# Side-chain replacements in a nanobody against a bacterial ketopantoate reductase family protein

The target was a bacterial ketopantoate reductase family protein, possibly a single domain of it: MVNVGINQTSAILRAPYNVFQSVPSSYEWAEATMREVVALSQKIGANLTEEDVASFRPILHNMSPNGKTSMLQDVEAGRKTEVEYLAGTVIELGKKYGVSTPINEQLYKIIRIMEDMKTH

The starting nanobody, numbered sequentially along the chain, was: QVQLVESGGGLVQPGRSLRLSCAASGYDFKDELMAWYRQAPGKQRELVASILIDIIIKYADSVKGRFTISRDNGKNTVYLQMNSLKPEDTAVYYCNVKEEDYWGQGTQVTVSS

Predicted structure:
């Protein structure tokens, strides 16, 4: 769940961890992204909750400020990212279980555009 | 016939590690929500961890950061890696398919000095 929120948001923002630590709207976006996974989990019976989303905040605050997510590193290196495994999977399961995933849909499109720009 | 077979339990000292396995047969669990539960003597059965896919994993608060659930769909097997074991982790551990309500026989984990 946290990788869906933090990694994908960091990739489109080109943001190391300090952005999430110091810019509230960046983390609020990542949390909104994670809440789509929470809604999906409730339909599946995995029963993730808002408490699970909140549990990542202290972990994030302890990360090295200049550290970068693996997806941001892939973007910076011009590599294919794991977007199909993250947003792609959330979107597919959302369709299967009737759960709206608009934030993950936008993240998927943006990241795929970023990947495709590198190959053209 | 659906069978779930837990293994890897045992007697260990506090701070040590165990890896539990749940081998499933008679059903394809690729798309099923799989879980580990535990039950200590005189207590209710409680969820330890559940996994559908790597991005949809839940842990009980008491095991977060110490236990890791994973699955190998090629082997139709679910794992529970248990690190930094405590006496409070002593229980019978059960594998479960939540939607089908299938349960294994359980494997005993005892953490004692």
């Amino acid at each position: 769940m946290v990788n869906v929120g933090i990694n994908q948001t960091s990739a489109i923002l080109r943001a190391p961890y300090n952005v999430f630590q110091s810019v509230p709207s960046s983390y609020e976006w990542a949390e909104a992204t994670m809440r789509e996974v929470v809604a999906l989990s409730q339909k599946i019976g995995a029963n993730l909750t808002e408490e699970d989303v909140a549990s990542f905040r202290p972990i994030l605050h302890n990360m090295s400020p200049n550290g970068k997510t693996s997806m941001l590193q892939d973007v910076e290196a011009g590599r294919k990212t794991e977007v199909e495994y993250l947003a792609g999977t959330v979107i597919e399961l959302g369709k299967k279980y009737g759960v709206s995933t608009p934030i993950n849909e936008q993240l998927y499109k943006i990241i795929r555009i970023m990947e495709d720009m590198k190959t053209h | 016939q659906v069978q779930l077979v837990e293994s890897g339990g045992g007697l260990v000292q506090p701070g040590r590690s165990l890896r539990l396995s749940c081998a499933a047969s008679g059903y394809d669990f690729k798309d099923e929500l799989m879980a580990w539960y535990r039950q200590a003597p005189g207590k209710q059965r409680e969820l330890v961890a559940s996994i559908l896919i790597d991005i949809i994993i839940k842990y009980a608060d008491s095991v977060k950061g110490r236990f890791t659930i994973s699955r190998d769909n090629g082997k139709n097997t679910v794992y529970l890696q248990m690190n930094s074991l405590k006496p409070e982790d002593t229980a019978v551990y059960y594998c479960n398919v939540k939607e089908e309500d299938y349960w294994g026989q359980g494997t005993q984990v005892t953490v004692s000095s």

All structures were computed, and the binding changes reflect a model's assessment of each variant's interface rather than measurements.

## Ile57Val

Ile57Val, in the nanobody's CDR2, was predicted to be deleterious. Isoleucine had only grazed target Leu48, yet the valine candidate could not be placed reliably on the target. So marginal a contact did not explain the result, and the starting design remained the current lead.

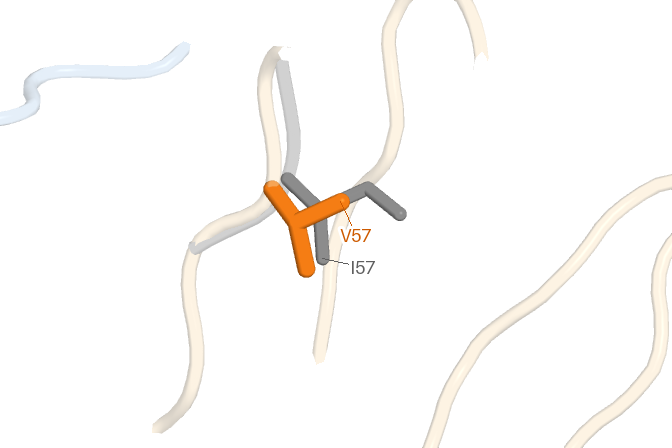
Ile57Val, with the old side chain gray and the new one orange; target residues, blue in the close-ups, are too distant to appear here. In every panel, a dashed line is a polar contact in that particular model; the text goes by what most predictions agree on, which may be fewer bonds.

## Lys30Ser, Ile56Met and Glu100Lys

Together, Lys30Ser, Ile56Met and Glu100Lys were predicted to boost binding, and all were carried forward. In CDR2, Ile56 had rested against target Leu40, whereas the longer, flexible methionine also reached Ser41, Ile44 and Ala46. Binder Ile55 lost its packing against target Thr89. Positions 30 (CDR1) and 100 (CDR3) made no consistent contact before or after, so methionine was the plausible contributor, although its effect was never isolated.

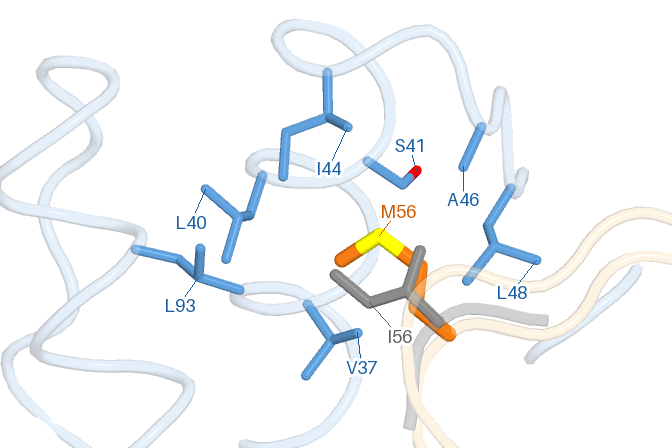
Ile56Met among target residues including Leu40, Ser41, Ile44 and Ala46.

## Ile53Val

The Ile53Val candidate was expected to be a stronger binder and became the current lead. Isoleucine had packed against target Thr89, while valine only brushed Thr89 and Leu93. Nearby in CDR2, Ile55 gained packing against target Leu86 and Thr89, though binder Lys98 lost its hydrogen bond to the target's Gly45 backbone. A slightly smaller residue may have let the loop settle better against these helical residues.

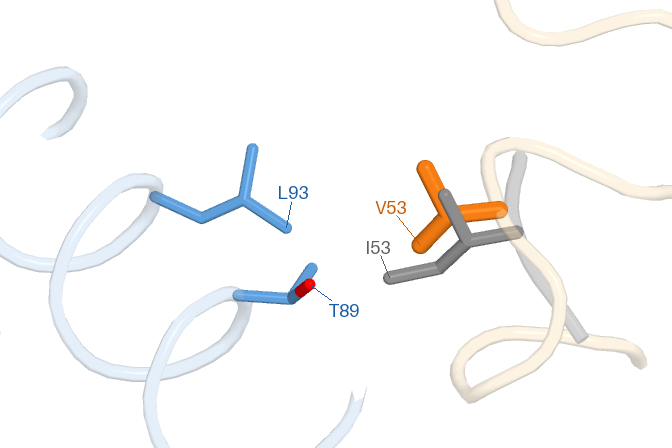
Ile53Val beside target Thr89 and Leu93.

## Ile55Leu, Lys98Gln and Glu99Leu

Combining Ile55Leu, Lys98Gln and Glu99Leu was predicted to diminish binding sharply, and the candidate was dropped without a dependable pose. Ile55 had formed a backbone hydrogen bond with target Met1 and nestled against Val4, Leu86, Thr89 and Val90. CDR3 residues Lys98 and Glu99 had merely skimmed target Gly45 and Ile44. Leucine's different branching was a reasonable suspect, but the effects could not be separated.

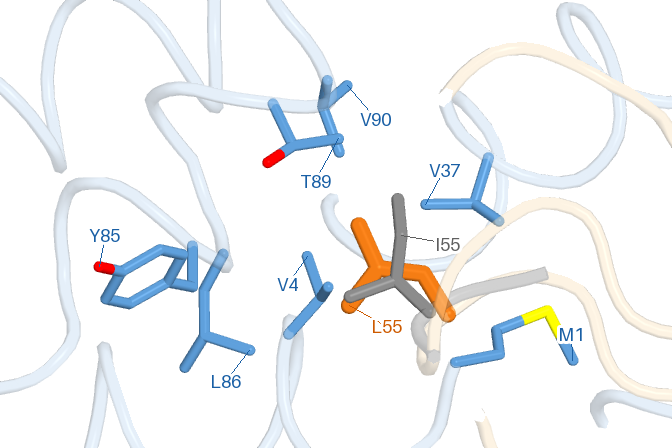
Ile55Leu with target Met1, Val4, Leu86, Thr89 and Val90.

## Leu52Arg, Val53Asn and Glu99Tyr

With Leu52Arg, Val53Asn and Glu99Tyr, the nanobody was expected to be a much weaker binder, so the current lead stood. No reliable complex emerged. Leu52, in CDR2, had lain against target Ile44 and Leu93, while the other positions made only glancing contacts. Bringing charged and polar groups to this hydrophobic surface may have cost hydration without supplying partners.

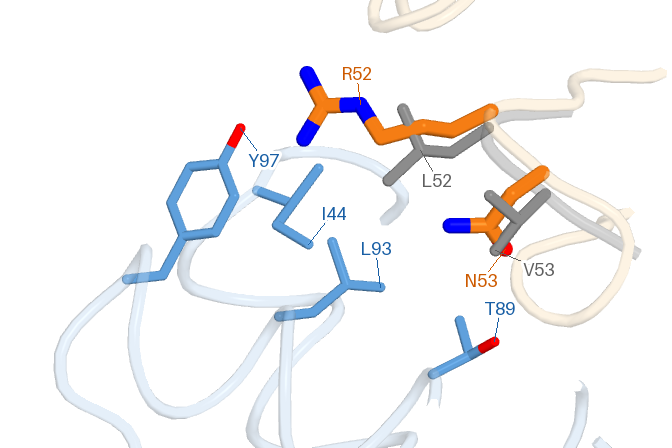
Leu52Arg and Val53Asn, overlaid on the earlier design's pose, near target Ile44, Thr89, Leu93 and Tyr97.

## Leu52Phe, Val53Gly and Lys58Asn

Leu52Phe, Val53Gly and Lys58Asn were predicted to be strongly deleterious as a set and were not kept. Phenylalanine retained target Leu93 but lost Ile44, and glycine made no lasting contact. Asn58, in CDR2, still packed against target Leu48, but exchanged lysine's salt bridge to Asp52 and hydrogen bond to the Asn47 backbone for a hydrogen bond to the Ala46 backbone. New contacts elsewhere, with target Asn3, Val37 and Ile44, apparently did not compensate.

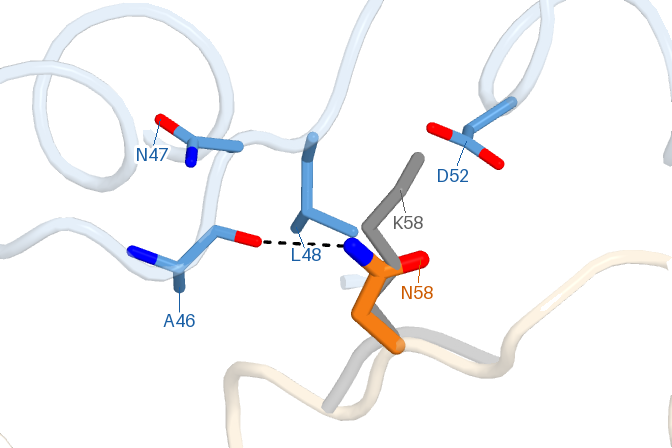
Lys58Asn with target Ala46, Asn47, Leu48 and Asp52.

## Ser50Asn

Ser50Asn was predicted to be beneficial and joined the current lead. The CDR2 serine had scarcely reached target Ala46, whereas asparagine packed against it and hydrogen-bonded to its backbone. The longer amide side chain seemed well suited to a target loop with an accessible main chain.

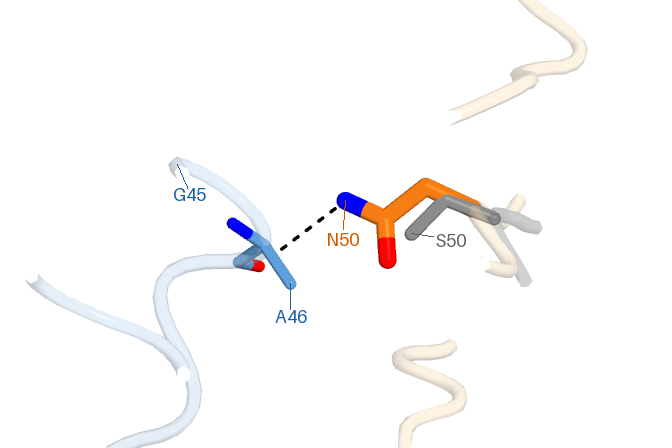
Ser50Asn beside target Gly45 and Ala46.

## Leu52Thr, Val53Leu and Ile57Phe

The candidate carrying Leu52Thr, Val53Leu and Ile57Phe was expected to be a far weaker binder and was set aside. Its position on the target was uncertain. Threonine, shorter and more polar, may have failed to cover target Ile44 and Leu93 as Leu52 had, but added bulk at the lightly engaged positions 53 and 57 could also have interfered.

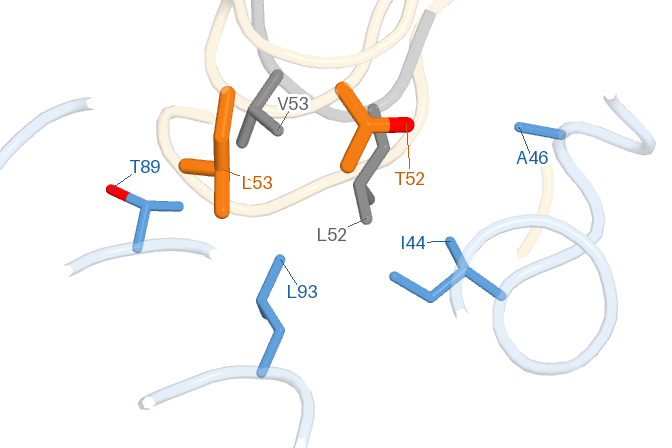
Leu52Thr and Val53Leu near target Ile44, Ala46, Thr89 and Leu93.

## Asn50Ser, Asp54Gly and Ile57Leu

A large predicted loss of binding followed Asn50Ser, Asp54Gly and Ile57Leu, and none was retained. The model found no convincing pose. Reverting to serine removed the amide that had bonded to target Ala46, but earlier leads had docked with serine there. That cast suspicion on glycine's flexibility or leucine's shape, although Asp54 and Ile57 had only brushed target Met1 and Leu48, respectively.

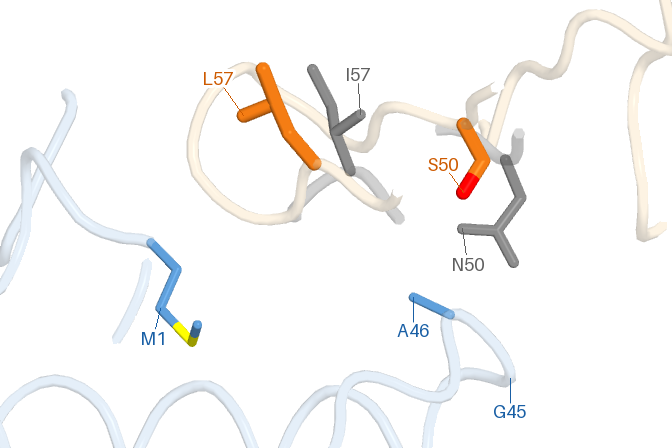
Asn50Ser and Ile57Leu with target Met1, Gly45 and Ala46.

## Val53Ala

Val53Ala was predicted to diminish binding, so valine stayed. Alanine kept a faint contact with target Thr89 but lost Leu93, while binder Leu33, Ile55 and Met56 gained packing against target Ile44, Val90 and Val37, respectively. Since valine had also outperformed isoleucine, this position appeared to favor an intermediate size.

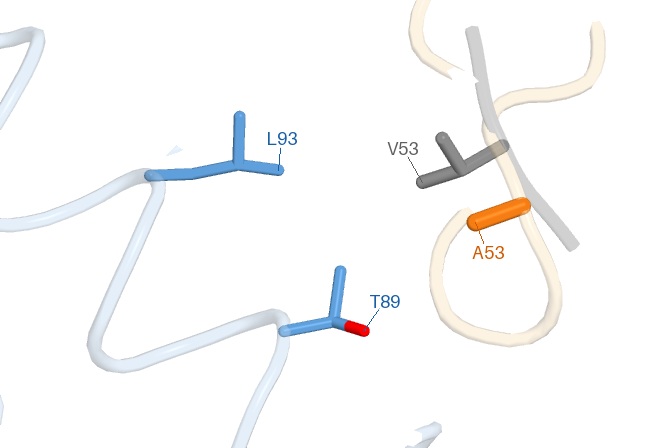
Val53Ala beside target Thr89 and Leu93.

## Ile55Asn

The Ile55Asn candidate was expected to be a weaker binder and was not adopted. Asparagine preserved the backbone hydrogen bond to target Met1 and the packing against Val4, but gave up Thr89 while hydrogen-bonding to the Tyr85 backbone. That bond probably did not repay the cost of placing an amide in largely nonpolar surroundings.

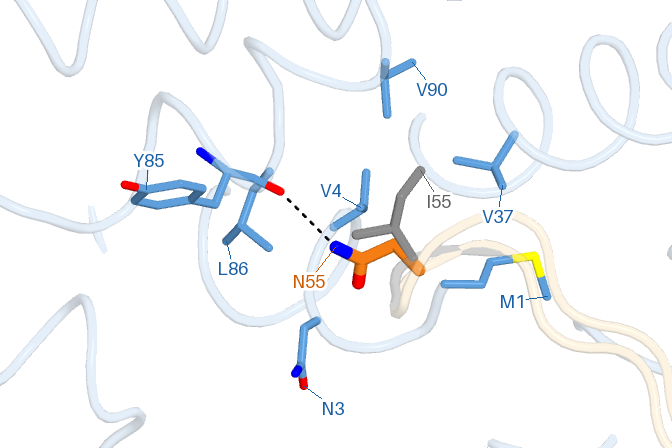
Ile55Asn among target residues including Met1, Val4, Tyr85 and Leu86.

## Leu52Tyr

Leu52Tyr was predicted to be highly deleterious, leaving the current lead unchanged. Tyrosine packed against target Ile44 and Leu93 as leucine had. Binder Asp31 even gained a salt bridge to target Lys96, and binder Met56 reached Val37 and Leu48. These contacts did not explain the outcome, though the bulky ring may have fitted poorly.

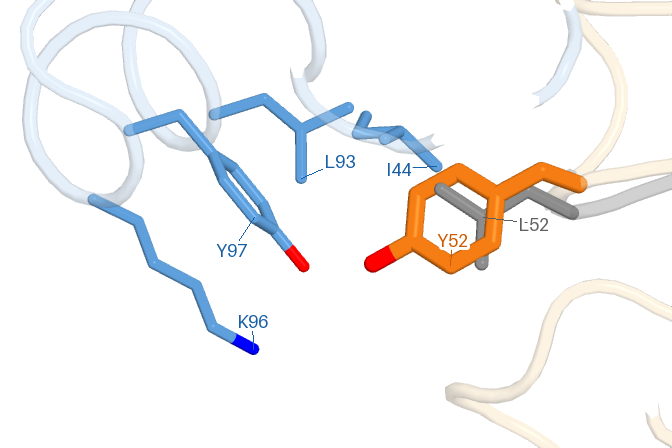
Leu52Tyr with target Ile44, Leu93, Lys96 and Tyr97.

## Tyr59Trp

Tyr59Trp, in CDR2, was predicted to diminish binding greatly and was discarded. Neither ring contacted the target consistently, and the only change was added packing between binder Ile55 and target Val90. The cause was not evident from the interface.

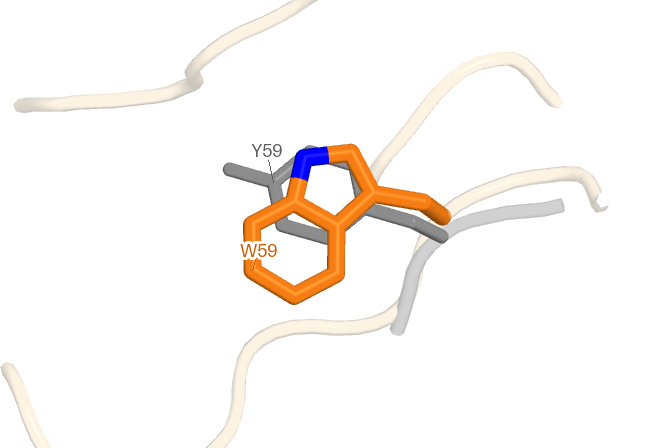
Tyr59Trp, with no target residue near enough to be drawn.

## Lys98Tyr

Lys98Tyr was predicted to be neutral, and lysine was retained. Tyrosine lay against target Gly45, which lysine had only grazed. The closer contact brought no clear advantage, suggesting that this CDR3 position contributed little in the current lead.

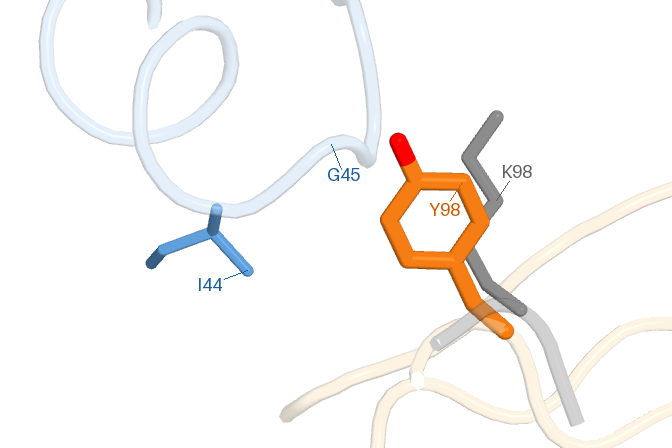
Lys98Tyr beside target Ile44 and Gly45.

## Leu52Val

With Leu52Val, the candidate was expected to be a weaker binder, so leucine stayed. Valine held on to target Ile44 but no longer reached Leu93. Taken with the tyrosine result, this suggested that leucine was long enough to span the two helical residues without excess bulk.

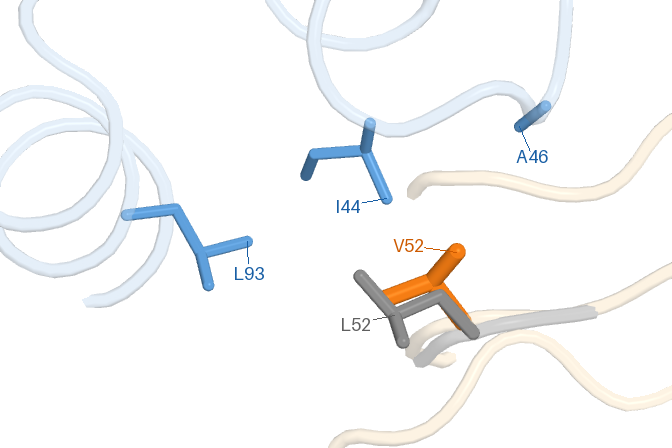
Leu52Val with target Ile44, Ala46 and Leu93.

## Lys58Ser

Lys58Ser was predicted to be severely deleterious and was not carried forward. Serine still packed against target Leu48 and formed a hydrogen bond to the Ala46 backbone, but the salt bridge to target Asp52 disappeared, as did binder Asn50's packing against Ala46. The earlier Asn58 candidate had lost the same salt bridge, pointing to a need for lysine's reach and charge.

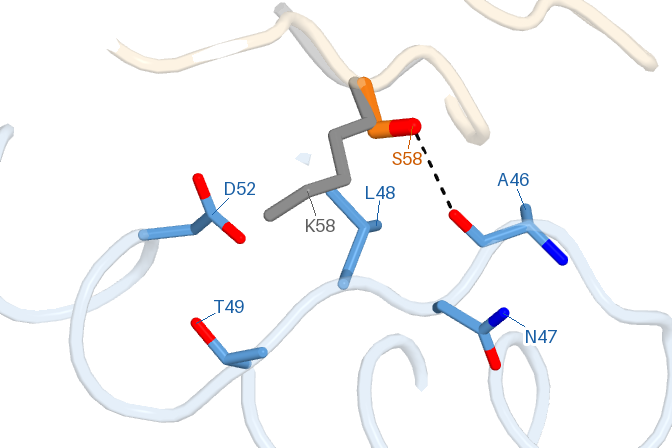
Lys58Ser with target Ala46, Asn47, Leu48, Thr49 and Asp52.

## What the predictions favored

The best design carried Lys30Ser, Ser50Asn, Ile53Val, Ile56Met and Glu100Lys. It had a confidently modelled interface and was expected to be a much stronger binder than the starting nanobody.

Its sequence was: QVQLVESGGGLVQPGRSLRLSCAASGYDFSDELMAWYRQAPGKQRELVANILVDIMIKYADSVKGRFTISRDNGKNTVYLQMNSLKPEDTAVYYCNVKEKDYWGQGTQVTVSS

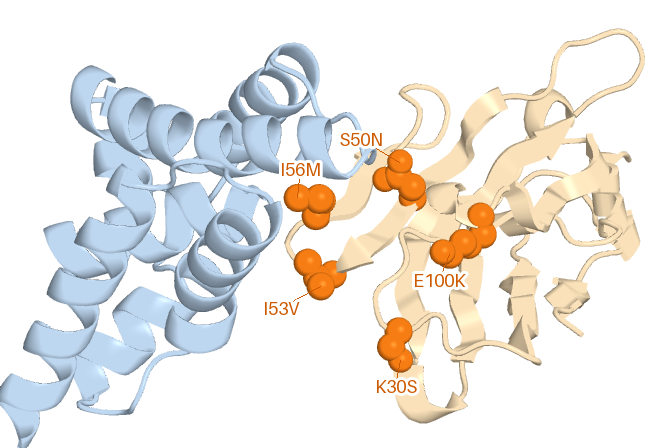
The final complex, with the target pale blue, the binder pale orange and side chains differing from the start as orange spheres.

CDR2 carried most of the interface, and the predictions favored well-fitted nonpolar side chains against the target's helices. Binder Leu52 spanned Ile44 and Leu93, with the modest Val53 alongside. Binder Ile55 packed against Val4 and Thr89 while its backbone bonded to Met1. Binder Met56, adopted as part of a group, covered Leu40, Ser41, Ile44 and Ala46.

At the target's Gly45–Leu48 loop, the favored design had CDR1 Leu33 resting on Gly45 and Ala46, and an amide at binder position 50 bonding to the Ala46 backbone. A long, positive side chain was favored at position 58, where lysine packed against target Leu48 and paired with target Asp52, as did framework Lys64.

The predictions argued against shortening binder Leu52 or making it aromatic, trimming Val53 to alanine, making Ile55 polar, or exchanging Lys58 for a short neutral residue. They also favored leaving Ile57 and Tyr59 alone, despite how little either touched the target.